# Designing a minibinder against a DUF4920 domain-containing protein

The target is a DUF4920 domain-containing protein from Bacteroidota.

Target sequence: MKKSLFLCFAVAVFASCGDAKKENADPTKPEAPKVDTTLSYFGDTISTDGAVPVAEVMGKMRGLDSLAMKVTGTINGVCQKKGCWMEMDLGNEQSMRVTFKDYAFFVPKDASGKTVYIDGFAYLDTTSVAELRHYAEDAGESKAEIEKITEPEIELSFEARGVIIKK

Starting binder: MDKRFIEELVDEIYERLKNGKGEVIIPPFPKELLKDLNEDFFIAALYQGMKDNKEMRYYFRLLLRKGEELDIEFKDNKLHVRIVKIR

Predicted structure:
């Protein structure tokens, strides 16, 4: 009696007969959203609304350790190993490093030059003179090279929960 | 695999590299850790964790000045990290 439900097993075979039209009949599923024609989405779903130009991020960071932001700009570098991080062009030969929340997603290796939107947190990553000299010592650099290290390095960085890349 | 595990593994890789070894091999991982492991994802997370690490970034800069980079391969449940020429 309950075993007669394996009759549905035979009906399941019929289901594969019909899926050609159903899969075809749903041509709207993969292409329905108009926004998808020019945009690629990575990580969490975000929108392009309210994004600020990347050049304004440092000014908005004044006095803050981190700041929640949506940012737009141009990609000027991508990790060529696995798309593990990217760099956004700040102008003046400077870049903002962008990494991805929890290492949960990646971007295409060929994305350099494209417009990008990122949503997440901007932060300042400071390496002190003492830290830099320690790293140089550990790496076996000469005393003369170590003594040239007189300024801290301050890097604007961003952890993105979601990314949109414009084709 | 959580972010903290990646951060700790990056620290271990760096410590072994700075001791002058040209190749670092991390011992086989426990089967429980490997059960749901996506290798490409794991390797990508390691590269990202290294990029997040200040000391590794400094080390990458020195390698780059020598025309060198790190290459990471996961094979036979072992993590292989090598210094290779950029070509």
């Amino acid at each position: 009696m309950k075993k007669s439900l394996f009759l549905c097993f035979a009906v399941a075979v019929f289901a594969s007969c019909g899926d050609a039209k159903k899969e075809n009949a749903d041509p709207t599923k993969p292409e329905a959203p108009k926004v998808d024609t020019t945009l690629s989405y990575f990580g969490d779903t975000i929108s392009t609304d309210g994004a600020v130009p990347v050049a304004e991020v440092m000014g908005k960071m004044r006095g803050l350790d981190s700041l929640a932001m949506k940012v737009t700009g141009t990609i000027n570098g991508v990790c060529q190993k696995k798309g593990c991080w990217m760099e956004m062009d700040l102008g003046n030969e400077q870049s903002m490093r962008v990494t991805f929340k929890d290492y949960a997603f990646f971007v295409p290796k060929d994305a350099s030059g494209k417009t990008v939107y990122i949503d997440g947190f901007a932060y300042l990553d400071t390496t002190s003179v003492a830290e830099l000299r320690h790293y140089a010592e550990d790496a076996g650099e000469s005393k003369a090279e170590i003594e040239k290290i007189t300024e801290p390095e301050i890097e604007l960085s961003f952890e993105a929960r979601g990314v949109i890349i414009k084709k | 695999m959580d972010k903290r595990f990646i951060e700790e593994l990056v620290d271990e890789i760096y410590e072994r590299l700075k001791n002058g070894k040209g190749e670092v091999i991390i011992p086989p991982f426990p089967k429980e850790l490997l059960k749901d492991l996506n290798e490409d994802f794991f390797i990508a997370a390691l590269y990202q964790g290294m990029k997040d690490n200040k000391e590794m970034r400094y080390y990458f800069r020195l390698l780059l000045r020598k025309g060198e980079e790190l290459d990471i391969e996961f094979k036979d449940n072992k993590l292989h990290v090598r210094i290779v020429k950029i070509r």

All structures and outcomes here come from computed predictions, not laboratory measurements.

## K18→E, F41→H and L62→Y

What happens with K18→E, F41→H and L62→Y, in binder helices 1, 3 and 4?

Result: Predicted binding is far weaker than for the starting design. E18 turns a salt bridge with target D138 into a meeting of like charges. H41 trades packing against target A104 and F106 for a hydrogen bond to the Y103 backbone, while Y62 touches target A139 as well as E141. The binder shifts, and no single mutation can be blamed.

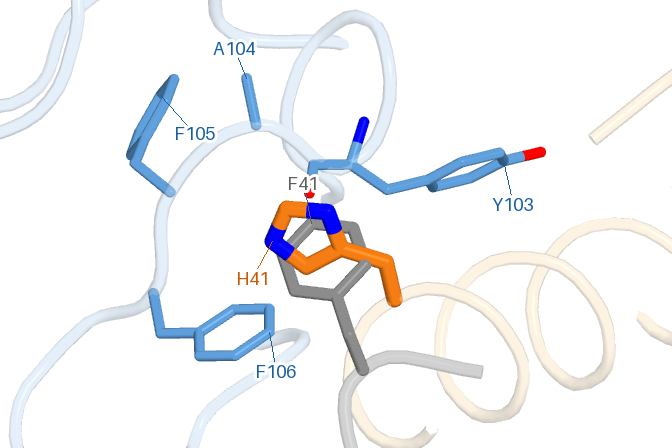
Binder F41→H, with the old side chain gray, the new one orange and target Y103, A104, F105 and F106 blue. Each close-up shows one of several predicted models, with close polar atoms joined by dashes; the text goes by what most predictions agree on, which may be fewer bonds.

## K3→M

How does K3→M in binder helix 1 fare?

Result: This variant is a poorer predicted binder than the starting design. Methionine still rests against target Y103 but cannot form lysine's salt bridge with target E159, suggesting that the charge is useful.

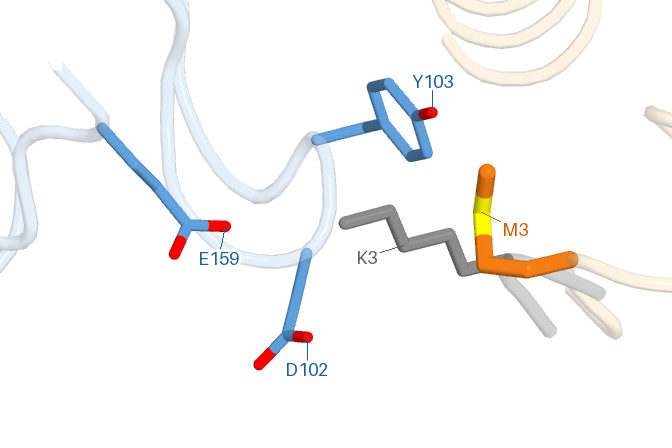
Binder K3→M with target D102, Y103 and E159.

## E55→L, R65→K and E69→K

What follows from E55→L and R65→K in binder helix 4, plus E69→K in strand 2?

Result: Predicted affinity decreases sharply, and the binder cannot be placed reliably. Originally, E55 lies against target Y135, while R65 and E69 form salt bridges with target E141 and K81, respectively. Reversing the charge opposite K81 may hurt, but that effect is not isolated.

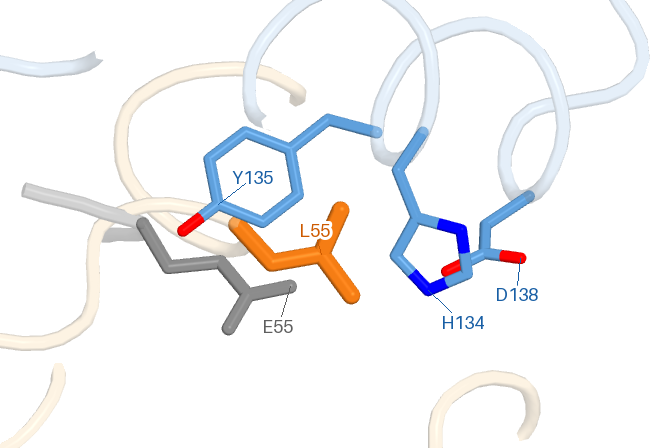
Binder E55→L with target H134, Y135 and D138.

## R61→N

What does R61→N do in binder helix 4?

Result: Predicted binding is much weaker, with no dependable model of the complex. Arginine forms a salt bridge with target E153, and asparagine probably lacks both the reach and the charge to replace it.

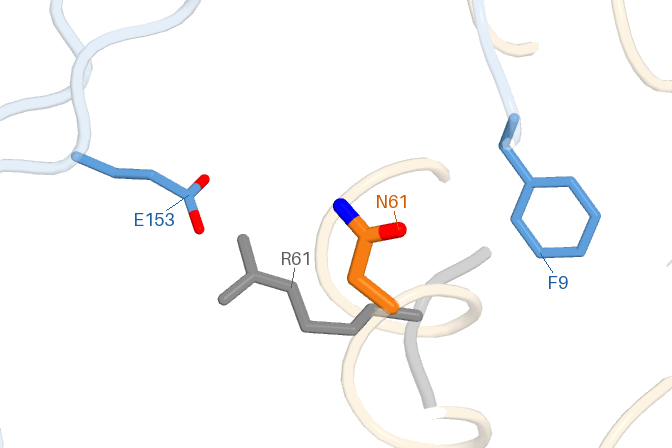
Binder R61→N with target E153.

## R57→I, Y58→V and L70→A

How does the binder respond to R57→I and Y58→V in helix 4, with L70→A in strand 2?

Result: It becomes a far poorer predicted binder, and its placement is uncertain. Isoleucine cannot reproduce R57's salt bridges with target D125 and E155. Valine lacks Y58's broad ring and hydroxyl, which cover target L132, Y135 and A136 and hydrogen-bond to E141. L70 only grazes target K81, though shrinking it could affect the binder's fold. Any of these could contribute.

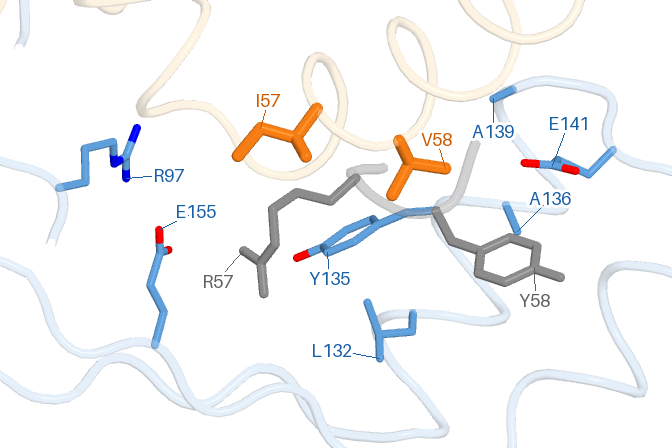
Binder Y58→V and R57→I with target R97, L132, Y135, E141 and E155.

## Q48→M

What is the effect of Q48→M in binder helix 3?

Result: Predicted affinity is about unchanged, so the starting design remains the best design so far. Glutamine hydrogen-bonds to the backbone of target C84 and F100. Methionine loses those bonds but still packs against target C84, F100 and Y103, and now reaches F106. Nonpolar contact may compensate for the lost bonds.

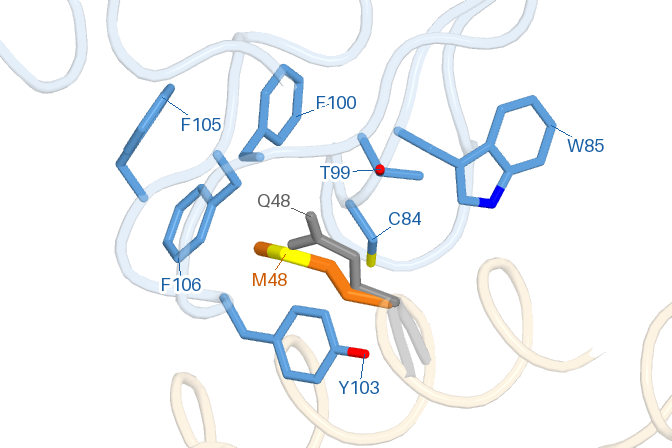
Binder Q48→M with target C84, F100, Y103 and F106.

## A44→R

Where does A44→R in binder helix 3 lead?

Result: Predicted affinity decreases greatly. Alanine fits against target K82 and F106, whereas arginine meets target Y103 and bonds to its backbone. The binder moves, gaining some contacts but pulling its K3 and I6 off Y103. Arginine is probably too large for the original fit, and its charge may sit badly beside K82.

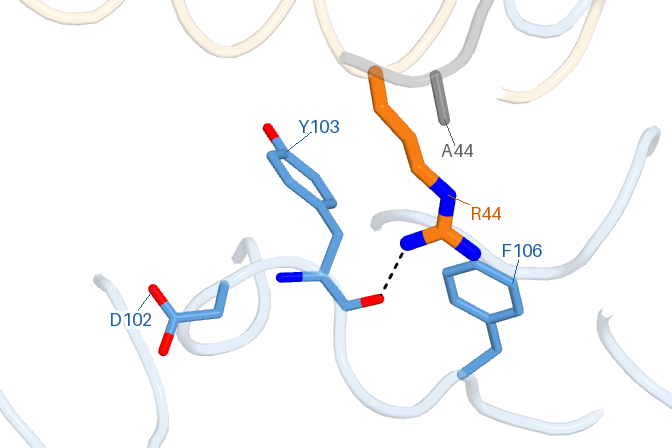
Binder A44→R with target D102, Y103 and F106, the old binder overlaid on the new pose.

## E55→I

What does E55→I alone do in binder helix 4?

Result: The variant is a much poorer predicted binder, with no trustworthy bound arrangement. Glutamate lies against target Y135, close to the like charge of target D138. Removing that repulsion might seem helpful, so the contacts do not explain the loss. Isoleucine's branching near the backbone may suit this helix poorly.

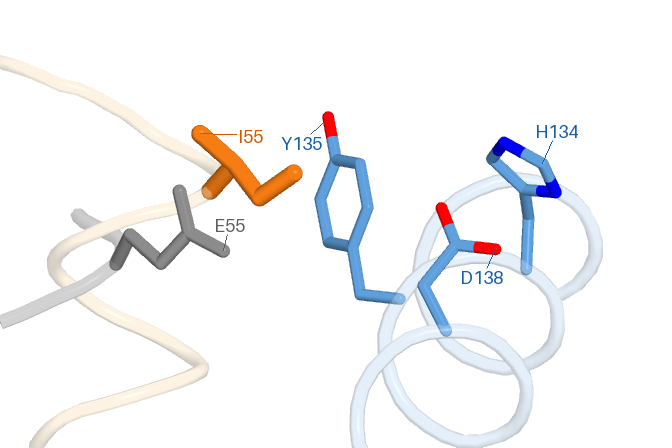
Binder E55→I with target H134, Y135 and D138.

## D52→F

How does D52→F in binder helix 3 compare?

Result: Predicted binding is far weaker. Aspartate touches target T99 and Y103 and hydrogen-bonds to the latter. Phenylalanine meets target T99 and S157 without that bond, and binder R57 loses its salt bridge to target D125. The site appears to prefer a small polar group.

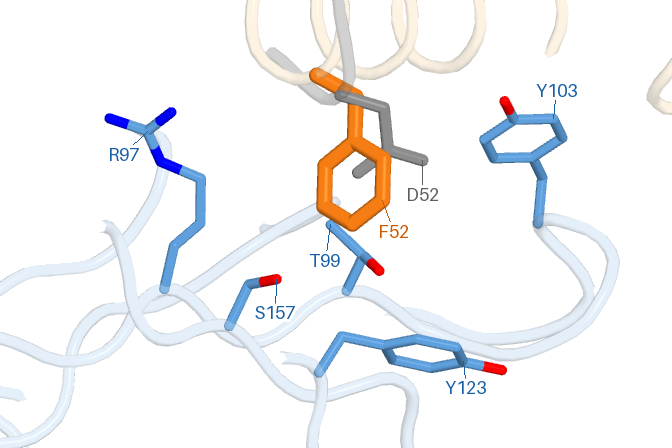
Binder D52→F with target R97, T99, Y103 and S157.

## L62→V

What happens with L62→V in binder helix 4?

Result: Predicted affinity increases, making this the best design so far. Valine keeps leucine's contact with target E141 and adds A139. Binder Y14 now packs against target D138, and binder Y59 against A139. The shorter side chain may let these surfaces settle closer. V62 is carried forward.

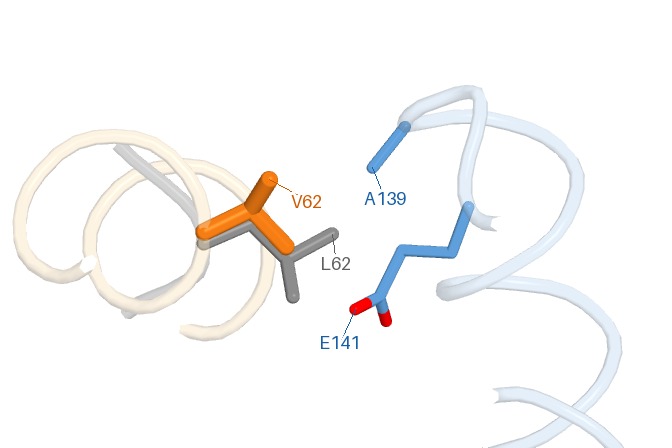
Binder L62→V with target A139 and E141, the old binder overlaid on the new pose.

## Q48→F

With V62 in place, what does Q48→F do in binder helix 3?

Result: Predicted binding is much weaker than for the best design so far. The ring adds packing against target W85 and T99 but cannot make glutamine's hydrogen bonds to the target backbone. Binder D52 lets go of target T99 and pairs with R97, while binder K3 loses its salt bridge to target E159. Since methionine is tolerated without the backbone bonds, the ring's rigid bulk is the likelier problem.

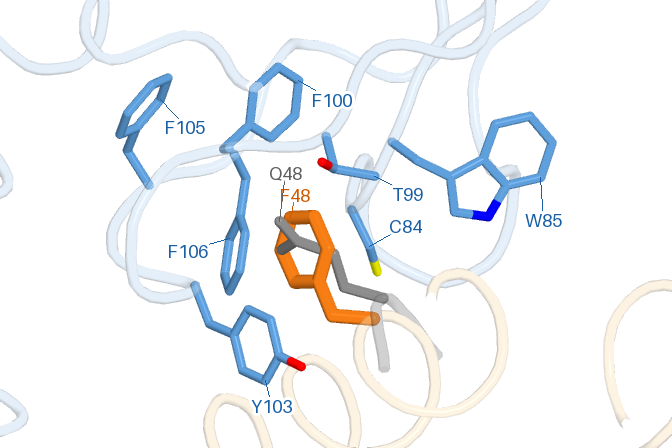
Binder Q48→F with target C84, W85, T99, F100 and Y103.

## D2→N, E7→Y and E55→D

What comes of D2→N in the binder's opening loop, E7→Y in helix 1 and E55→D in helix 4?

Result: Predicted affinity decreases steeply, and no reliable pose emerges. D2 has no consistent target contact, and E7 only brushes target Y103. Aspartate may be too short to preserve E55's packing against target Y135, although the three effects cannot be separated.

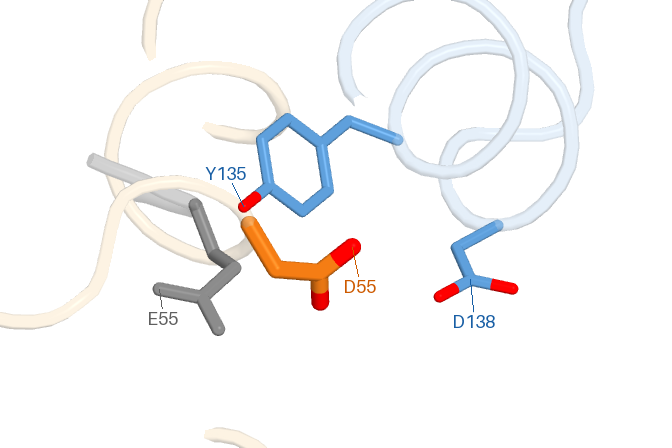
Binder E55→D with target Y135 and D138.

## F5→R

How does F5→R in binder helix 1 fare?

Result: Predicted binding stays about the same, and the mutation is not kept. Neither side chain steadily touches the target. Binder Y14 loses its hydrogen bond and packing with target D138, suggesting that these are dispensable.

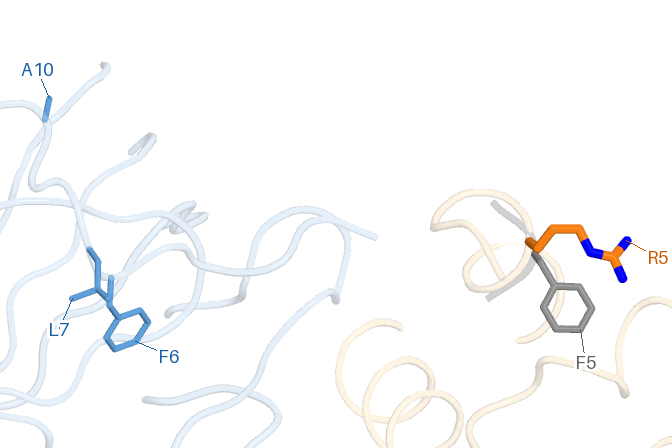
Binder F5→R with target F6, L7 and A10.

## K18→R, F41→L and A44→V

What if K18→R in binder helix 1 joins F41→L and A44→V in helix 3?

Result: The combination is a far poorer predicted binder. R18 forms a salt bridge with target D138, which K18 only touches in the best design so far. L41 exchanges target A104 for Y103, and V44 exchanges target K82 for C84 and Y103; both retain F106. Binder K3 loses its salt bridge to target E159. Altered helix 3 packing may be responsible, but the cause is not isolated.

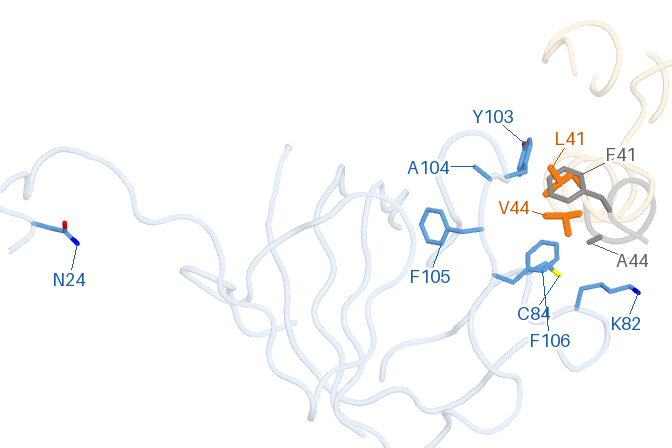
Binder F41→L and A44→V with target K82, C84, Y103, A104 and F106.

## K18→A, K51→A and E55→K

What follows from K18→A, K51→A and E55→K, in binder helices 1, 3 and 4?

Result: Predicted binding is stronger, and all three mutations join V62 in the best design so far. A18 keeps the contact with target D138, and K55 the contact with target Y135. A51 still touches target W85, and its backbone now hydrogen-bonds to target R97, against which lysine had packed. Removing a positive charge beside R97 may help, as may placing one near acidic D138, but no mutation can be credited alone.

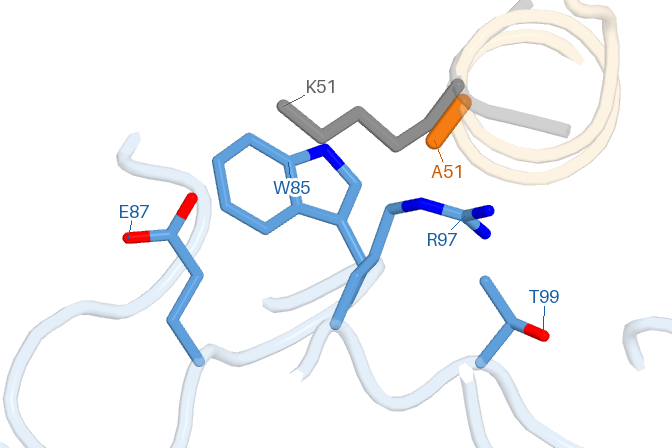
Binder K51→A with target W85, E87, R97 and T99.

## M1→V

What is the effect of M1→V in the binder's opening loop?

Result: Predicted affinity is essentially unchanged, and M1 stays. Neither residue makes lasting contact with the target, which probably explains the indifference.

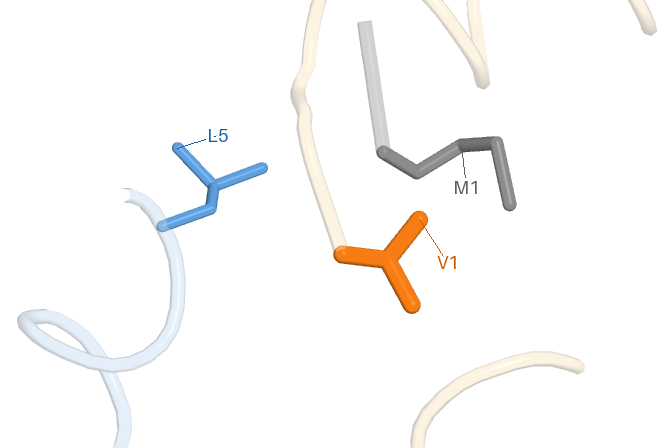
Binder M1→V with target L5.

## What the target wants from a binder

The best design overall carries K18→A, K51→A, E55→K and L62→V. It is a better predicted binder than the starting design, with a confidently modelled interface.

Final binder: MDKRFIEELVDEIYERLANGKGEVIIPPFPKELLKDLNEDFFIAALYQGMADNKKMRYYFRVLLRKGEELDIEFKDNKLHVRIVKIR

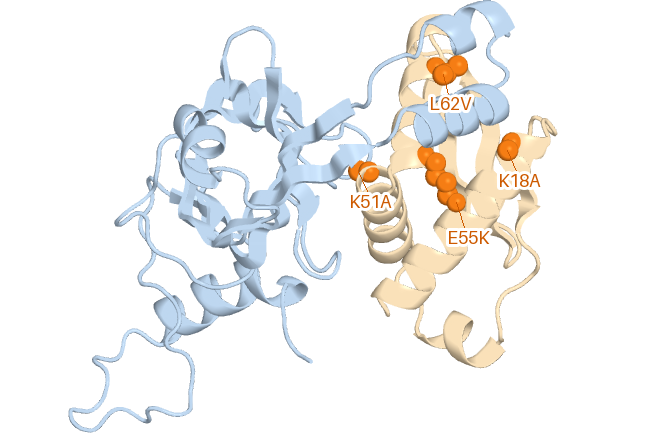
The final complex, with the target pale blue, the binder pale orange and the mutated side chains as orange spheres.

Binder helices 3 and 4 carry most of the interface. In helix 3, the predictions favor aromatic F41 against target A104 and F106, small A44 beside target K82, and polar D52 bonding to target T99 and Y103. Position 48 accepts flexible glutamine or methionine, and alanine at 51 suffices against target W85.

In helix 4, they favor positive K54, R57, R61 and R65 facing the target's acidic D125, E131, E155, E153 and E141. They also favor a long, flexible residue at 55 and aromatic Y58 against target Y135, with compact valine at 62. Elsewhere, binder K3, D40 and E69 complement the charges of target E159, K82 and K81. Support for positions 40, 41, 51, 54, 57, 58, 65 and 69 comes only from contacts or combined mutations.

The predictions argue against removing the positive charge at binder position 3 or 61, and against arginine at 44, phenylalanine at 48 or 52, and isoleucine at 55.